Scientist: The target is adenylate cyclase type 10 from Desmophyllum pertusum.

Target sequence: MSVHGFVKIVEFWLLKLHDDGKNKQNEHEVHKALKRLKDALHHHPLFDARRLHLLAYHNLLRGKKDKCKAKLRKCCSRSKRMGLWLEVEWANKNMKEWFNDEKESEESEKGYQGTSMFTLPKPTRD

Starting minibinder: MSSFDDALSKFFGYMYDFFREHGYSEEKYDEFTRIVFKYLKKNDPKSEEEIKKVFKKAFKEFLKEQ

In silico complex, binder last:
Amino acid sequence: MSVHGFVKIVEFWLLKLHDDGKNKQNEHEVHKALKRLKDALHHHPLFDARRLHLLAYHNLLRGKKDKCKAKLRKCCSRSKRMGLWLEVEWANKNMKEWFNDEKESEESEKGYQGTSMFTLPKPTRD
Amino acid sequence: MSSFDDALSKFFGYMYDFFREHGYSEEKYDEFTRIVFKYLKKNDPKSEEEIKKVFKKAFKEFLKEQ
Repeated sequence: MSVHGFVKIVEFWLLKLHDDGKNKQNEHEVHKALKRLKDALHHHPLFDARRLHLLAYHNLLRGKKDKCKAKLRKCCSRSKRMGLWLEVEWANKNMKEWFNDEKESEESEKGYQGTSMFTLPKPTRD
Repeated sequence: MSSFDDALSKFFGYMYDFFREHGYSEEKYDEFTRIVFKYLKKNDPKSEEEIKKVFKKAFKEFLKEQ
């Protein structure tokens, strides 16, 4: 099985968990998918940045804001070291969208809608 | 062992290789997979054949948007 396939399985179950966070099966599937992805990565640091990004989102959906921020910072740092600048941009945009900590409109050079971006929706249901 | 996840992982992996071989960017692959996610949620497929139909439908829609 492809590492890219495992990444997309994690993304799918995280989005299902976002849509229905009270569903214990969705939480179980997220945990299972994350474990499979970690096992599949072997020693591939280039692929681990997206996993950290997805772990951050999982912590966000679980209300673990400090852990989410820590994982996002690790994702950014690792992505910068590996030259994965698109992942850095996505992580920065998600940080702003999820926490509303910065003035996002002043940081946009190309405008938010200049490219198609990987984003994960902020929890909106309680 | 979940056969649903195994089928999904297989088709996502196959389509990644297909996109790369045909010169599509990583961004275009992500656009395609978002369409797949839409139809997975909407159609709630229960078999590998139904999942394959979701991928075919999503690819047709992706091509129309290009």

The structures and binding effects are all computed, and none has been tested experimentally.

How does changing the binder's leucine 40 to aspartate look for binding?

Colleague: Poor; predicted binding deteriorates sharply. Leu40, in the binder's second helix, rests against the target's Phe12. Aspartate still touches that ring and adds a salt bridge to the target's Lys16, but the bridge probably cannot repay the cost of putting a charge against a hydrophobic surface. The starting design remains the template.

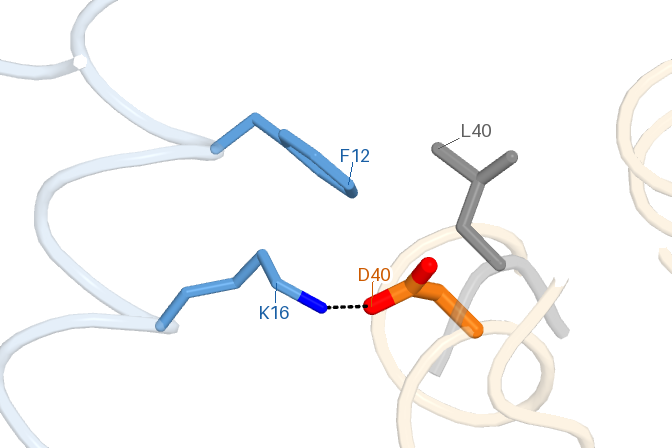
Leucine 40 to aspartate beside target Phe12 and Lys16, with the old side chain gray, the new one orange and target residues blue. These views use one predicted model apiece and draw its polar contacts as dashes; only those that persist from model to model count as bonds in the text.

Scientist: Is binding impaired by glutamate 31 to serine together with phenylalanine 37 to tyrosine?

Colleague: No, it's predicted to be preserved. Both sit in the second helix, where position 31 makes no steady target contact either way. Phe37 lies against the target's Lys8, Glu11, Phe12 and Leu15. Tyrosine occupies much the same patch and hydrogen-bonds to Glu11 and the Lys8 backbone, while the binder's Tyr16 loses its bond to target His4. With no net gain, neither change is kept.

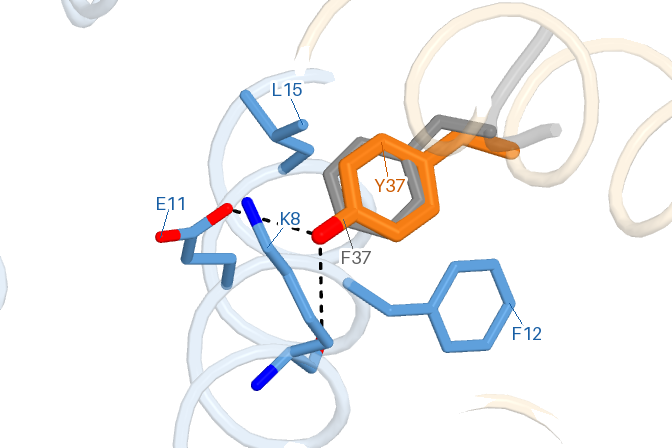
Phenylalanine 37 to tyrosine, with target Lys8, Glu11, Phe12 and Leu15.

Scientist: Is tyrosine 16 to glutamine tolerated without loss of affinity?

Colleague: No, the model shows a loss. Tyr16, in the first helix, both touches and hydrogen-bonds to the target's His4. Glutamine does the same, so the contacts don't explain the drop. Perhaps a rigid aromatic ring suits the histidine better than a flexible amide. The tyrosine stays.

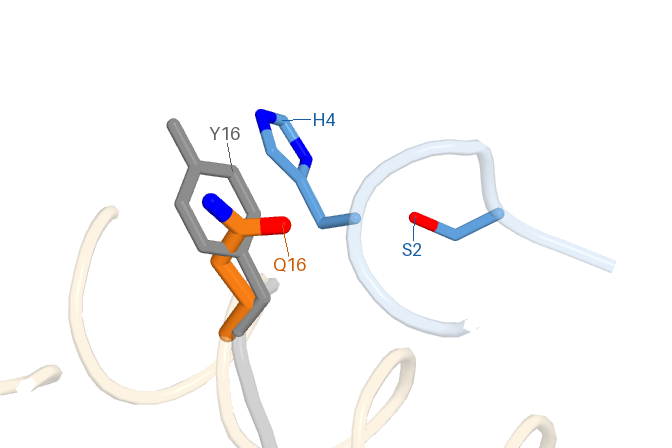
Tyrosine 16 to glutamine, near target Ser2 and His4.

Scientist: How does threonine 33 to tryptophan look?

Colleague: Very poor; computed binding falls a long way. Thr33, in the second helix, sits against the target's Lys8 and hydrogen-bonds to it. Tryptophan keeps the contact but loses the bond, and its bulk may fit badly where a small hydroxyl-bearing side chain served. It isn't kept.

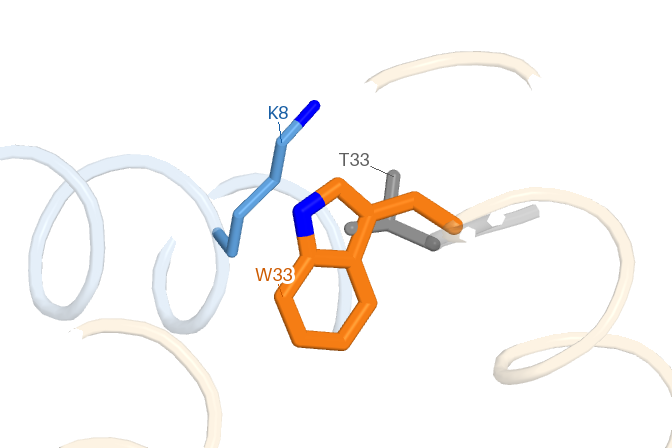
Threonine 33 to tryptophan, beside target Lys8.

Scientist: Does glutamate 27 to serine impair binding?

Colleague: No, predicted binding holds. Glu27, early in the second helix, touches the target's Ser116. Serine instead meets Thr115 and hydrogen-bonds to its backbone. This looks like an even trade between polar contacts, and the template is unchanged.

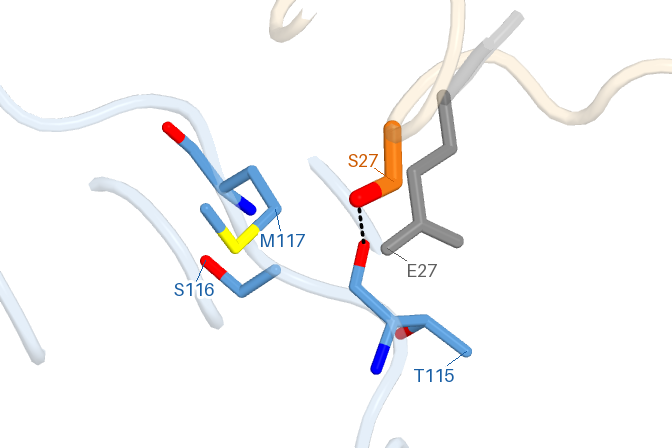
Glutamate 27 to serine, with target Thr115, Ser116 and Met117.

Scientist: Is glycine 13 to aspartate tolerated without loss of affinity?

Colleague: Yes, and predicted affinity even improves. Gly13, in the first helix, only grazes the target's Ser2 and Gly5. Aspartate reaches across to hydrogen-bond with Ser2 and the Gly5 backbone. A carboxylate suits the start of a target helix, where backbone NH groups often lack partners, and replacing glycine may also steady the binder's own helix. Elsewhere, the binder's Glu27 gains a bond to target Thr115. This candidate becomes the template.

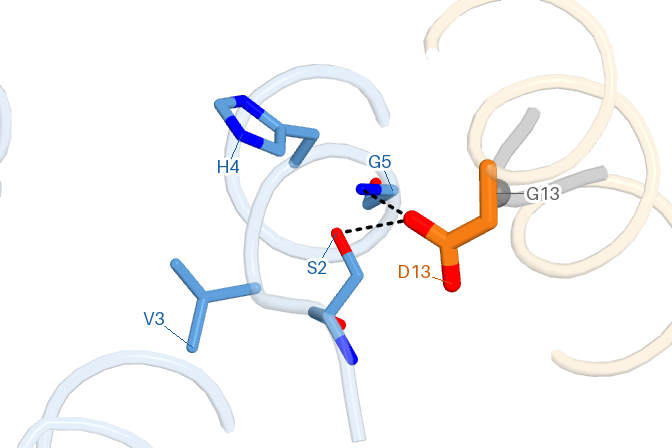
Glycine 13 to aspartate, with target Ser2, Val3, His4 and Gly5.

Scientist: How do methionine 1 to glutamate and leucine 40 to phenylalanine look together?

Colleague: Poor; modeled binding weakens. Position 1, on the binder's loose end, goes from brushing the target's Glu29 and Lys32 to brushing Arg36. Phe40 meets target Phe12 just as leucine does, and the binder's Glu27 loses its bond to Thr115. The larger ring may fit less well, but the two changes can't be separated, and neither is kept.

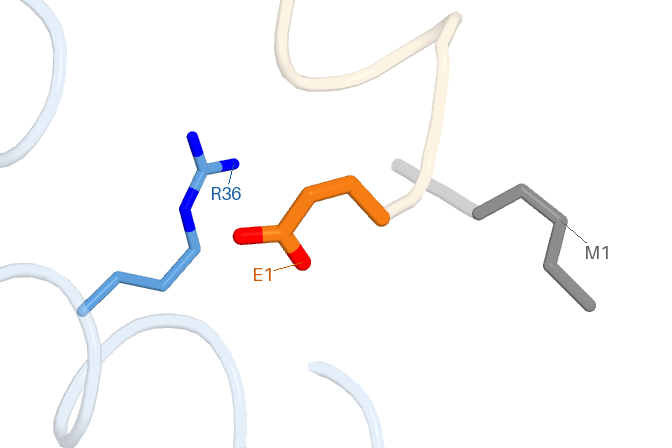
Methionine 1 to glutamate near target Arg36, with the old binder laid onto the new pose.

Scientist: Is binding impaired by aspartate 5 to tyrosine with arginine 34 to tyrosine?

Colleague: Yes, it's predicted to be impaired. Asp5, in the first helix, touches the target's Ile9 and hydrogen-bonds to Trp13. Tyr5 lies against Ile9 and Arg36 but lacks that bond, and the binder's neighboring Phe4 comes away from target Phe12 and Trp13. In the second helix, Arg34 scarcely reaches the target's Phe118, whereas Tyr34 settles against Leu15. The losses around position 5 may outweigh that gain, though the pair doesn't isolate a cause. The template stands.

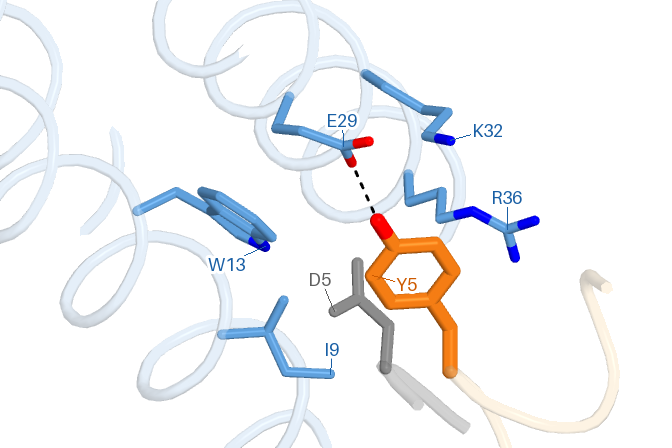
Aspartate 5 to tyrosine, with target Ile9, Trp13, Glu29, Lys32 and Arg36.

Scientist: Are aspartate 5 to isoleucine and glutamate 27 to methionine tolerated?

Colleague: No, predicted affinity is lost. Ile5 also contacts the target's Ile9 and Arg36 without bonding to Trp13, and the binder's Phe4 again loses its aromatic partners. Met27 trades the bond to target Thr115 for contact with Leu86. The recurring losses cast suspicion on position 5, but either change could contribute. Both are dropped.

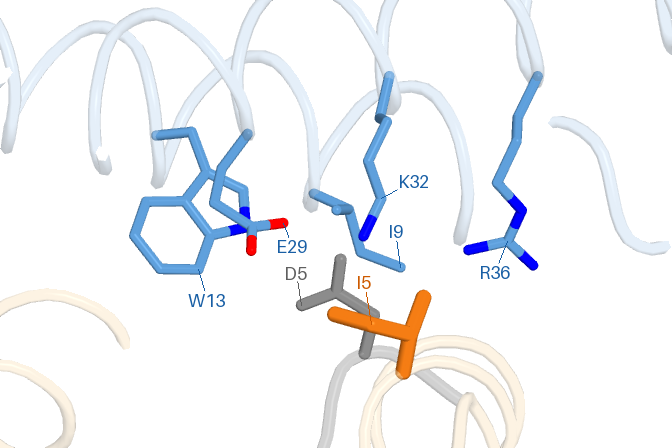
Aspartate 5 to isoleucine, with target Ile9, Trp13, Glu29, Lys32 and Arg36.

Scientist: How does aspartate 5 to glutamine look on its own?

Colleague: Poor; computed binding deteriorates. Asp5 sits near the target's Glu29, a like charge, and glutamine replaces that repulsion with a hydrogen bond. However, it gives up Ile9 and Trp13, and the binder's Phe4 slips off target Phe12. Those contacts seem to be worth more than relief from the repulsion, so the aspartate stays.

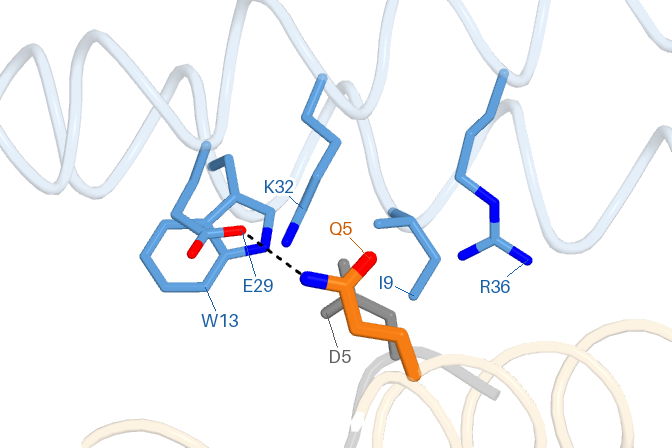
Aspartate 5 to glutamine, with target Ile9, Trp13, Glu29, Lys32 and Arg36.

Scientist: Is binding impaired by lysine 41 to methionine?

Colleague: No, the model has it preserved. Lys41, in the second helix, forms a salt bridge with the target's Asp19. Methionine instead lies along Phe12, Leu15 and Lys16. Nonpolar contact apparently makes up for the lost charge pair without surpassing it, and the template keeps lysine.

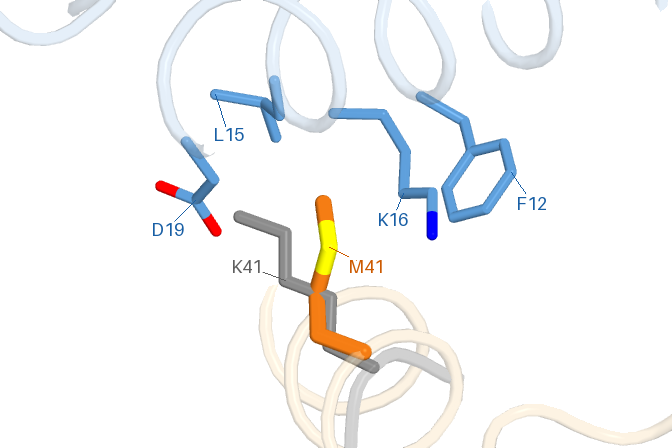
Lysine 41 to methionine, with target Phe12, Leu15, Lys16 and Asp19.

Scientist: Is serine 9 to alanine tolerated without loss of affinity?

Colleague: Yes, with predicted affinity about the same. Ser9, in the first helix, touches the target's Gly5 and Ile9, and alanine adds Phe6. The hydroxyl seems dispensable on this nonpolar surface, though a methyl group buries little. The change isn't carried forward.

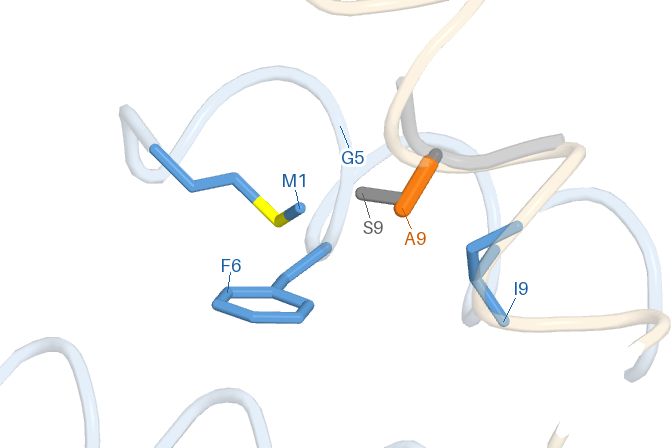
Serine 9 to alanine, with target Met1, Gly5, Phe6 and Ile9.

Scientist: How does serine 9 to isoleucine look, paired with arginine 34 to tyrosine?

Colleague: Promising; predicted binding improves. The binder's Ile9 covers the target's Gly5, Phe6 and Ile9, the same patch alanine reaches, but with more hydrophobic surface. Tyr34 replaces an arginine that hardly engages the target, setting its ring against Leu15 and hydrogen-bonding to Glu11. Both suit their surroundings, and neither can take sole credit. They join Asp13 in the new template.

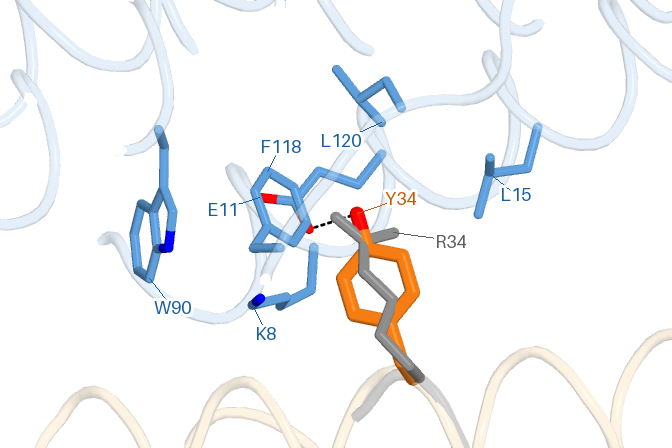
Arginine 34 to tyrosine, with target Lys8, Glu11, Leu15, Trp90, Phe118 and Leu120.

Scientist: Is binding impaired by phenylalanine 37 to leucine with leucine 40 to phenylalanine?

Colleague: Yes, severely, according to the prediction. Leu37 keeps the target's Phe12 and Leu15 but no longer reaches Lys8 or Glu11. Phe40 stays on Phe12 and adds a backbone hydrogen bond to Lys16. Meanwhile the binder's Tyr34 loses Glu11 and Leu15, and its Phe4 loses Trp13. Moving the ring one turn along the helix seems to unsettle the wider fit, so the pair is dropped.

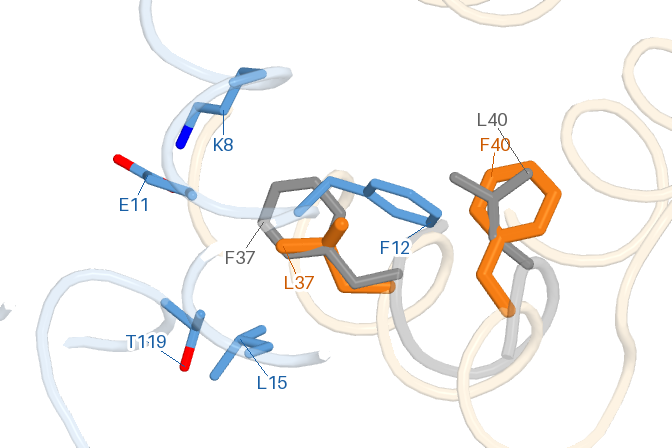
Phenylalanine 37 to leucine and leucine 40 to phenylalanine, with target Lys8, Glu11, Phe12, Leu15 and Thr119.

Scientist: Are phenylalanine 12 to lysine and lysine 41 to arginine tolerated?

Colleague: No, much of the predicted affinity is lost. The binder's Phe12, in the first helix, lies against the target's Lys8, so lysine there puts positive charges together. Arg41 keeps the bridge to target Asp19 and adds contact with Phe12 and Leu15. The binder's Asp13, Tyr16 and Thr33 lose their bonds to Gly5, His4 and Lys8, respectively. Lys12 is the likelier cause, though it isn't isolated. Neither change is kept.

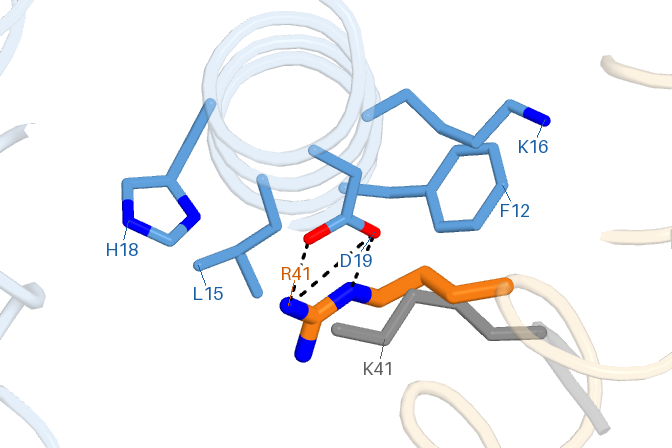
Lysine 41 to arginine, with target Phe12, Leu15, Lys16, His18 and Asp19.

Scientist: How does aspartate 5 to alanine look?

Colleague: Poor; modeled binding declines. Alanine only skims the target's Ile9 and Arg36 and cannot bond to Trp13. It adds no bulk, so crowding is an unlikely explanation. Every replacement here lacks the Trp13 bond, which suggests that bond matters. Asp5 stays.

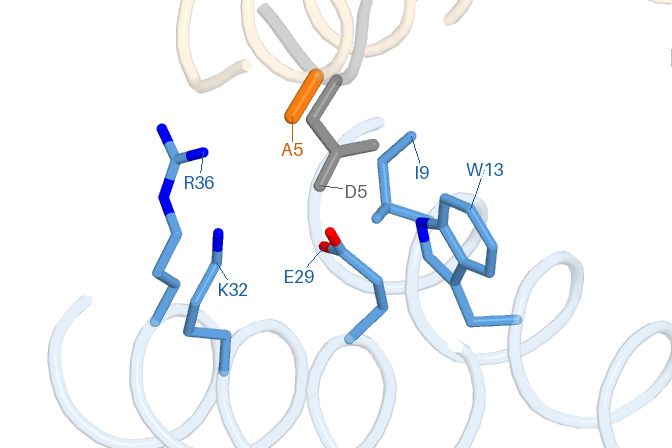
Aspartate 5 to alanine, with target Ile9, Trp13, Glu29, Lys32 and Arg36.

Scientist: Is binding impaired by tyrosine 29 to phenylalanine with aspartate 30 to asparagine?

Colleague: No, it's predicted to hold steady. In the second helix, Tyr29 only grazes the target's His4 and Lys8, while phenylalanine settles against Lys8. Asn30 trades aspartate's salt bridges with target Lys8 and Arg50 for a hydrogen bond to Lys8. The binder's Tyr34 leaves Glu11 and Leu15 to bond with the Thr119 backbone. Gains and losses may cancel, and the template is unchanged.

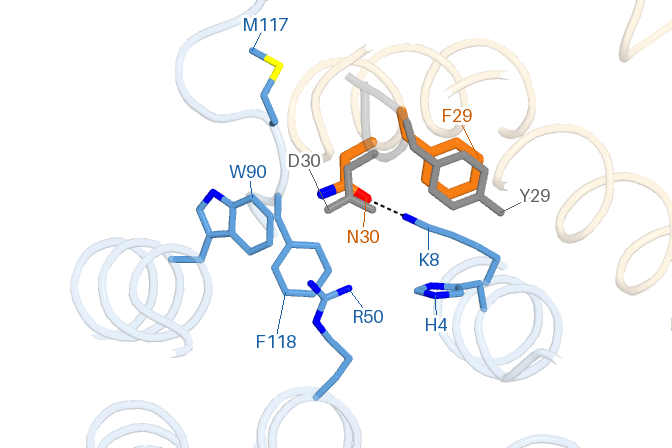
Aspartate 30 to asparagine and tyrosine 29 to phenylalanine, with target His4, Lys8, Arg50, Trp90, Met117 and Phe118.

Scientist: Which design comes out best overall?

Colleague: The one carrying glycine 13 to aspartate, serine 9 to isoleucine and arginine 34 to tyrosine. It is predicted to bind better than the start, with a confidently modeled interface.

Final sequence: MSSFDDALIKFFDYMYDFFREHGYSEEKYDEFTYIVFKYLKKNDPKSEEEIKKVFKKAFKEFLKEQ

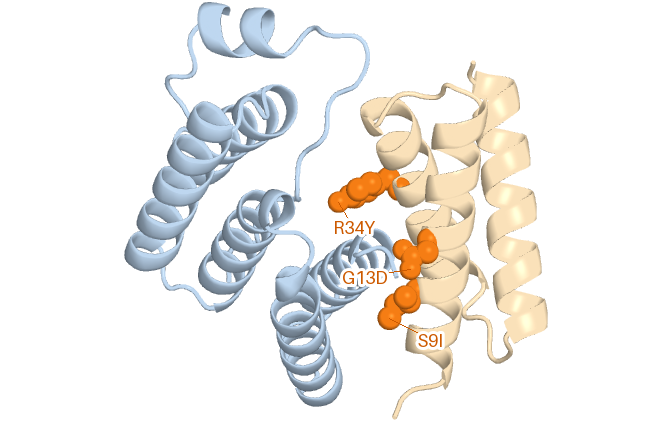
The whole final complex, with the target pale blue, the binder pale orange and side chains that differ from the start as orange spheres.

Scientist: What does this target want from a binder?

Colleague: The predictions favor two helices covering the nonpolar face of the target's first helix. The binder's Phe4, Leu8, Ile9 and Leu40 supply hydrophobic contact, along with a ring at 37, either phenylalanine or apparently tyrosine. Tyr34, favored in combination with Ile9, reaches the target's Glu11 and Leu15.

Around that face, they favor well-placed polar groups: binder Asp5 for target Trp13, Asp13 for the Gly5 backbone, Tyr16 for His4, and the small Thr33 for Lys8, which also rests against the binder's Phe12. Binder Asp6, Asp30 and Lys41 pair with opposite charges, although the pairs at 30 and 41 look replaceable, and positions 27 and 31 seem permissive.

They disfavor replacing Asp5 or Tyr16, a charge at 40 and bulk at 33. Judging from paired changes only, lysine at 12, leucine at 37 and phenylalanine at 40 also look risky. A new salt bridge or hydrogen bond is no assurance of better predicted binding when it comes at the cost of an existing fit.